Student: What is the target, and where does the binder sit on it?

Tutor: It is an Hpt domain-containing protein from Thermicanus, possibly just one domain of it. The site is mostly helical, with leucines and aromatic residues bordered by charged side chains.

Student: Here is the target: MRLSEESERRLTRSLVETLSDTLRQLNEAFREGEKERIRKLGHALKGNSGAHYFGLTKVKEIGIALDKNPDLAENEWRRMVEELEGVIQALQTRSPGRDGRGEAE

And the starting binder, an 85-residue minibinder: SRLRREAIRAIRAALRALDRVDIPRSPFEADLEFLRAILRDRLAWLEEEEEEEEEEDEEADRRWYDFNTFLASYARELVRRDAAA

Predicted structure:
Amino acid sequence: MRLSEESERRLTRSLVETLSDTLRQLNEAFREGEKERIRKLGHALKGNSGAHYFGLTKVKEIGIALDKNPDLAENEWRRMVEELEGVIQALQTRSPGRDGRGEAE
Amino acid sequence: SRLRREAIRAIRAALRALDRVDIPRSPFEADLEFLRAILRDRLAWLEEEEEEEEEEDEEADRRWYDFNTFLASYARELVRRDAAA
Repeated sequence: MRLSEESERRLTRSLVETLSDTLRQLNEAFREGEKERIRKLGHALKGNSGAHYFGLTKVKEIGIALDKNPDLAENEWRRMVEELEGVIQALQTRSPGRDGRGEAE
Repeated sequence: SRLRREAIRAIRAALRALDRVDIPRSPFEADLEFLRAILRDRLAWLEEEEEEEEEEDEEADRRWYDFNTFLASYARELVRRDAAA
């Protein structure tokens, strides 16, 4: 069952904003060594991502991994960031900017 | 937490509104079914977490509770549009 273009746009926009802000917070917590904050942000991703409904199981998997082990090495962190950034970019690509904000990147 | 309780309340209100709609006959059928499914899932998850301690870092939880509240609000908007159709 497919959403209307309006609904896909509005839901995707809200999800992209939320995920982008979560990624920003994750990077801040990593830089500051705030492991408990990383765990809580992972818990939020695990439970709140909407992964089943947006086809984004990677976000849920990232959340589970961070909730379980927030103490990643820098190379592991970079890989996680790249994965989450890829999800965000895919969401933006699937919901082209119908209001003129969807410039090609 | 207060934000968690507010999100649960908003979701419950939205689900009650959705229960009053003849969704199969709505011009918004696909959207309403999708939102109902997500809202049910979000409610179950939020209620499961009821005993979790309040987090001092409100920003992480607030953003996701705001996302859940947006879902509820948008569902209610579509219910209102369905009633006007």

Tutor: The binder uses its second and third helices, setting Phe34 against target Leu3, Leu11, Tyr53 and Phe54, and Trp64 among target Leu15, Leu19, Ala44 and Leu45. All structures and binding effects here are computed by a prediction model, not measured.

Student: What do R42A and R63P do to the binder?

Tutor: By the model, binding is about as likely as before, so the starting design stays. Binder Arg42 gives up its hydrogen bond to the backbone of target Gly47, and Pro63 still touches target Asp21, without a salt bridge. Neither arginine seems essential.

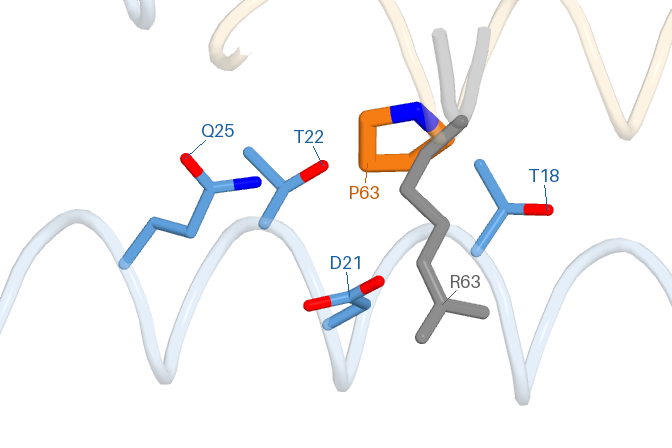
R63P near target Thr18, Asp21, Thr22 and Gln25, with the old side chain gray, the new one orange and target residues blue. Each close-up shows one of several predicted models, with close polar atoms joined by dashes; the description keeps to bonds found in a majority of the models.

Student: And A60I, F70K and R81Q?

Tutor: This mutant is less likely to bind, by the model. Ile60 reaches target Lys40, but Lys70 loses the phenylalanine's packing on target Arg10 and Leu11, and Gln81 drops the salt bridge to target Glu6. Either loss could be responsible.

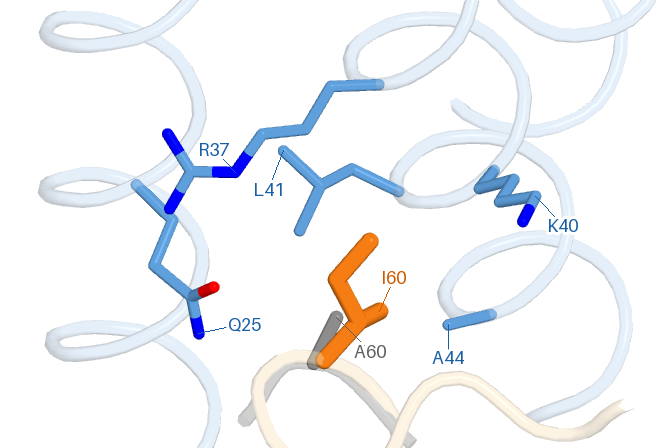
A60I beside target Gln25, Arg37, Lys40, Leu41 and Ala44.

Student: What about E52T with W64Y?

Tutor: The model makes binding less likely. Binder Glu52 only grazes target His43, so Thr52 loses little. Trp64, however, fills a broad, largely nonpolar hollow and hydrogen-bonds to target Thr22, whereas Tyr64 keeps only target Ala44. The smaller ring probably underfills the space.

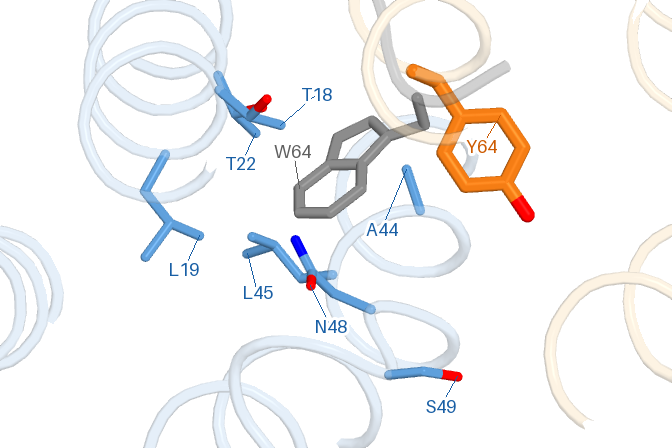
W64Y among target Thr18, Leu19, Thr22, Ala44, Leu45, Asn48 and Ser49.

Student: How do E59T and Y74Q fare?

Tutor: Binding becomes far less likely, and the model cannot place the binder reliably. Beforehand, Glu59 pairs with target Arg24, while Tyr74 hydrogen-bonds to target Ser7 and lies against Arg10. Glutamine lacks that flat packing surface, a plausible but unproven cause.

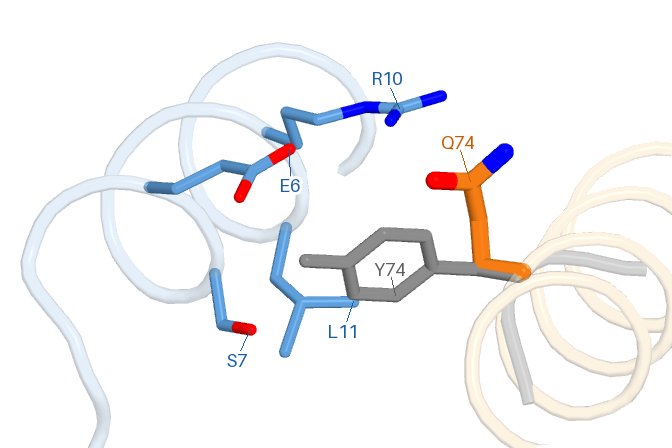
Y74Q, overlaid on the earlier design's pose, near target Glu6, Ser7, Arg10 and Leu11.

Student: What happens with I38L and W45F?

Tutor: The mutant is more likely to bind, by the model, and becomes the working design. Phe45 covers target His43 and Gly47 as tryptophan does, so a smaller ring seems sufficient. Leu38 leaves target Tyr53 and Phe54 and just brushes Gly50. These contacts do not explain the gain.

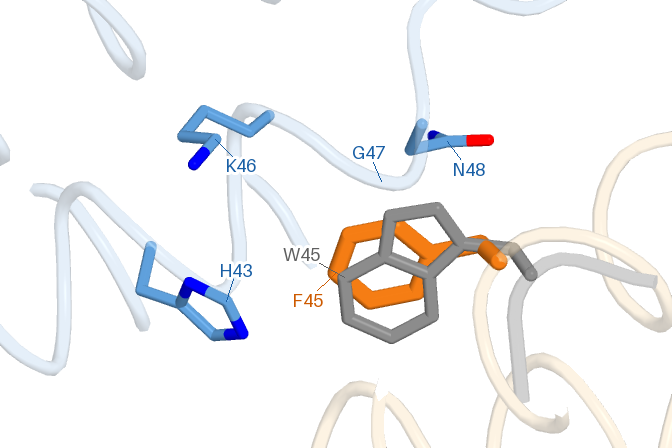
W45F beside target His43, Lys46, Gly47 and Asn48.

Student: And L38K with L71K?

Tutor: Predicted binding is far less likely, with no dependable arrangement of the complex. The binder's two leucines only skim target Gly50 and Leu11. Lysines may bring charge into poorly hydrated spots or disturb the binder's own packing.

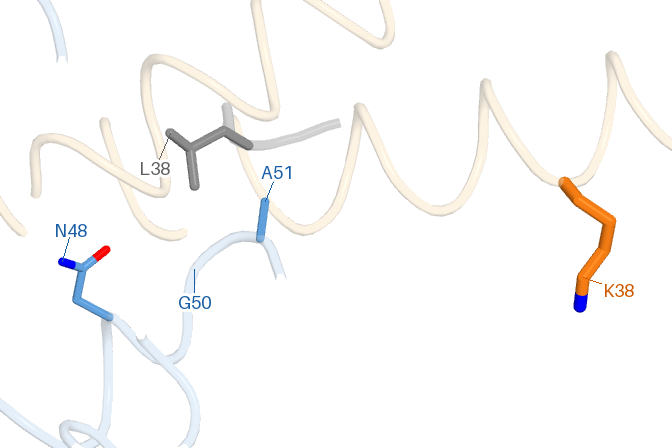
L38K, overlaid on the earlier design's pose, near target Asn48, Gly50 and Ala51.

Student: What of E49T and A60V?

Tutor: The model finds this pair more likely to bind, and both join the working design. Thr49 preserves the hydrogen bond to target His43, and Val60, like alanine, rests on target Leu41. Valine's extra nonpolar bulk may fit more snugly, though its contribution isn't isolated.

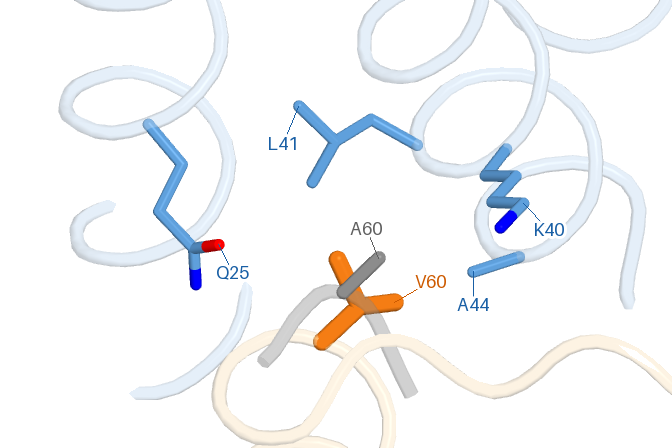
A60V near target Gln25, Lys40, Leu41 and Ala44.

Student: How about R63L and F67H?

Tutor: The predicted chance of binding hardly moves, so neither is kept. Leu63 trades the salt bridge with target Asp21 for packing on Asp21 and Thr22. His67 stays against target Ser14 and Leu15 and adds a hydrogen bond to Ser14, suggesting a polar ring is tolerable there.

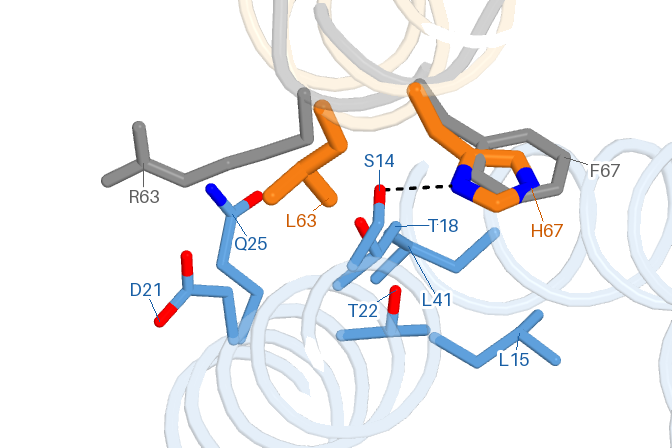
R63L and F67H with target Ser14, Leu15, Thr18, Asp21, Thr22, Gln25 and Leu41.

Student: What do D41H, R63P and D66N give?

Tutor: A binder more likely to bind, by the model, and all three enter the working design. His41 packs on target Asn48, which aspartate scarcely reaches. Pro63 sits on target Thr18 and Asp21, while position 66 stays clear of the target. Binder Glu52 takes over the hydrogen bond to target His43 from Thr49. Since R63P with R42A is neutral, proline alone may not explain the gain.

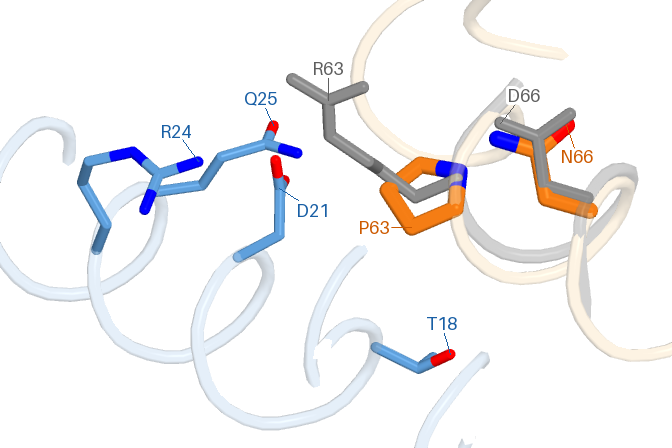
R63P and D66N near target Thr18, Asp21, Arg24 and Gln25.

Student: And T49E with E56M?

Tutor: Less likely to bind, the model says. Glu49 hydrogen-bonds to target His43, but binder Glu52 and Phe45 lose their hold on it, so the glutamate may displace better contacts. Met56, like the residue it replaces, hardly meets target Lys40.

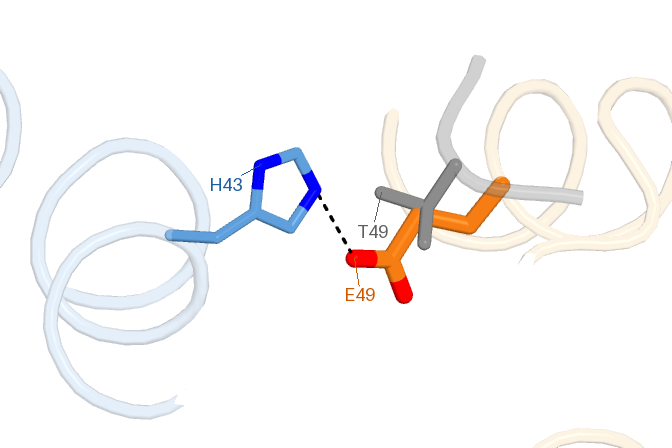
T49E beside target His43.

Student: What about F34M and E56K?

Tutor: The predicted likelihood of binding falls. Met34 keeps target Leu3 but loses Leu11, Tyr53 and Phe54, probably because a flexible chain cannot span that patch as a ring does. Lys56 has no lasting contact and may be repelled by target Lys40.

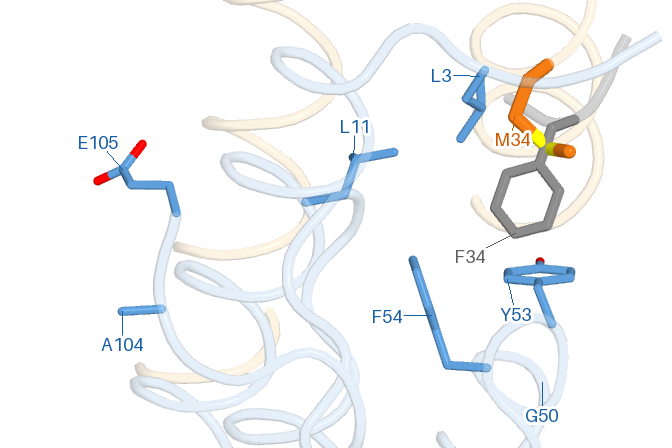
F34M with target Leu3, Leu11, Gly50, Tyr53, Phe54, Ala104 and Glu105.

Student: How do A37E, R42E and E54Q turn out?

Tutor: The model rates the mutant less likely to bind. Glu37 gains packing on target Tyr53, but Glu42 lacks arginine's hydrogen bond to target Ser49. Gln54 swaps a salt bridge with target Arg39 for a hydrogen bond to His43, which binder Glu52 loses. The new contacts apparently fail to compensate.

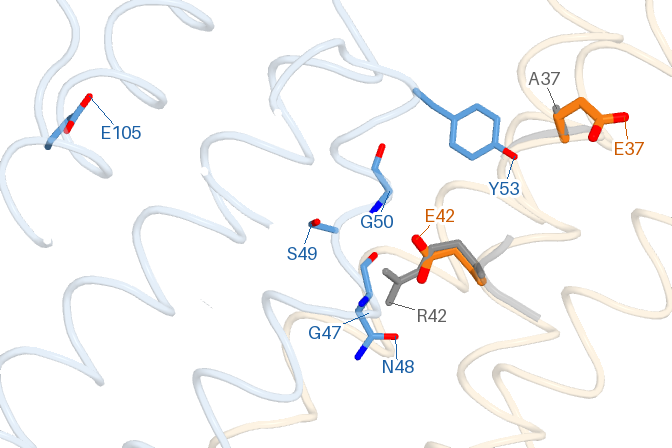
R42E and A37E near target Gly47, Asn48, Ser49, Gly50, Tyr53 and Glu105.

Student: And E59K with P63T?

Tutor: Binding is neither more nor less likely, by the model, and the working design stands. Lys59 exchanges a salt bridge with target Arg37 for one with Glu28, while binder Asp57 picks up Arg37. Thr63 adds hydrogen bonds to target Asp21 and Gln25. With both charges available, this edge seems adaptable.

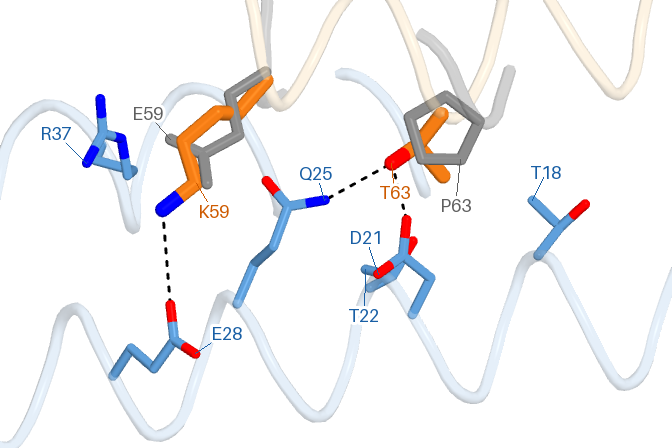
P63T and E59K with target Thr18, Asp21, Thr22, Gln25, Glu28 and Arg37.

Student: What do E52K and W64Y do?

Tutor: They leave the design far less likely to bind, by the model. Lys52 loses the hydrogen bond to target His43, and binder Glu54 parts from target Arg39. Tyr64 keeps the bond to target Thr22 but no longer reaches Leu19 or Leu45. Both Tyr64 mutants fare worse, though both also replace Glu52.

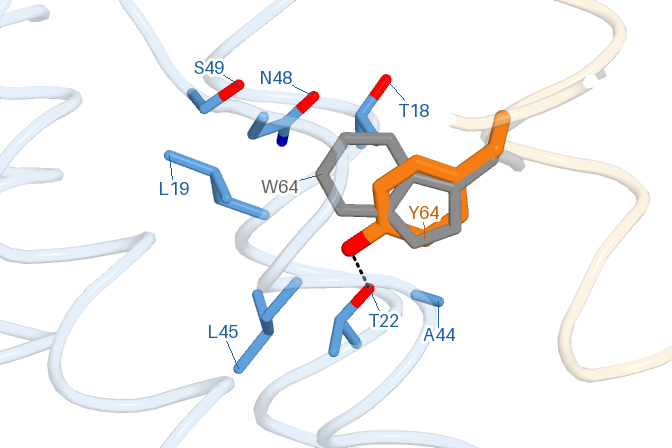
W64Y among target Thr18, Leu19, Thr22, Ala44, Leu45, Asn48 and Ser49.

Student: What about F45Y, E59D and V60D?

Tutor: In the model, this mutant is less likely to bind. Tyr45 retains target Gly47 but loses His43 and Lys46. Asp60 takes over the salt bridge to target Arg37 from position 59, yet puts a charge against Leu41, which probably suits valine better.

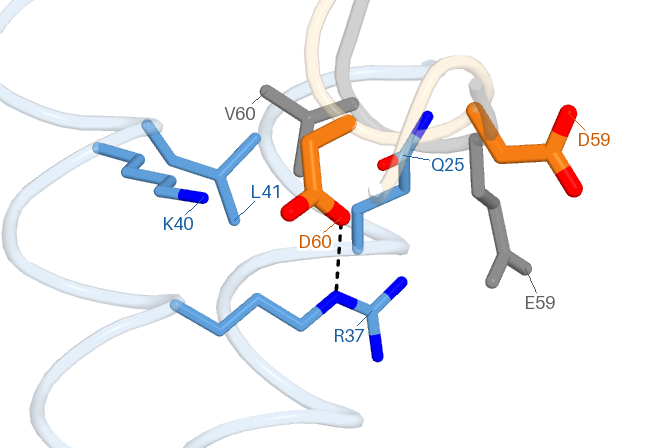
V60D and E59D near target Gln25, Arg37, Lys40 and Leu41.

Student: And E59L with E77D?

Tutor: The model sees essentially the same chance of binding, so neither is adopted. Leu59 loses the salt bridge to target Arg37 but keeps the backbone hydrogen bond to Gln25. The shorter Asp77 sheds both attraction to target Arg10 and repulsion from Glu6, which may cancel.

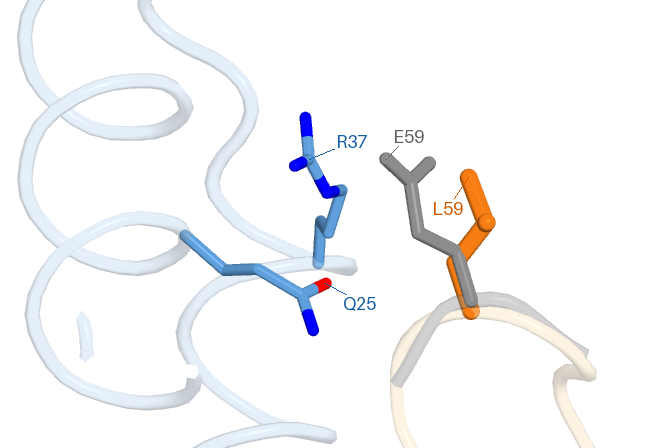
E59L near target Gln25 and Arg37.

Student: Which design is best overall?

Tutor: The one carrying I38L, D41H, W45F, E49T, A60V, R63P and D66N. By the model, it is far more likely to bind than the start, and its interface is confidently predicted.

Its sequence is: SRLRREAIRAIRAALRALDRVDIPRSPFEADLEFLRALLRHRLAFLEETEEEEEEEDEEVDRPWYNFNTFLASYARELVRRDAAA

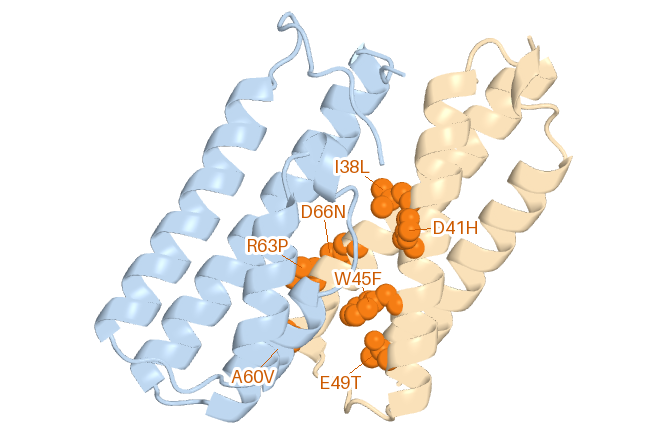
The whole final complex, with the target pale blue, the binder pale orange and side chains that differ from the start as orange spheres.

Student: So what does this target want from a binder?

Tutor: The predictions favor an aromatic framework, though every mutant changes several residues, so single assignments are inferences. They favor binder Phe34 on the patch formed by target Leu3, Leu11, Tyr53 and Phe54, Trp64 reaching target Leu19 and Leu45, and Phe70 and Tyr74 along target Ser7, Arg10 and Leu11.

Around these, they favor binder Phe45, Thr49 and Glu52 at target His43, His41 on target Asn48, nonpolar Val60 on target Leu41, and acidic Glu54 and Glu55 facing target Arg39 and Lys40. Binder positions 59 and 63 accept varied chemistry, and 67 accepts either phenylalanine or histidine.

They disfavor shrinking Trp64, removing the rings at 34, 70 or 74, and putting lysine at 38, 52 or 71 or aspartate at 60. An added polar contact seems a poor trade for lost packing.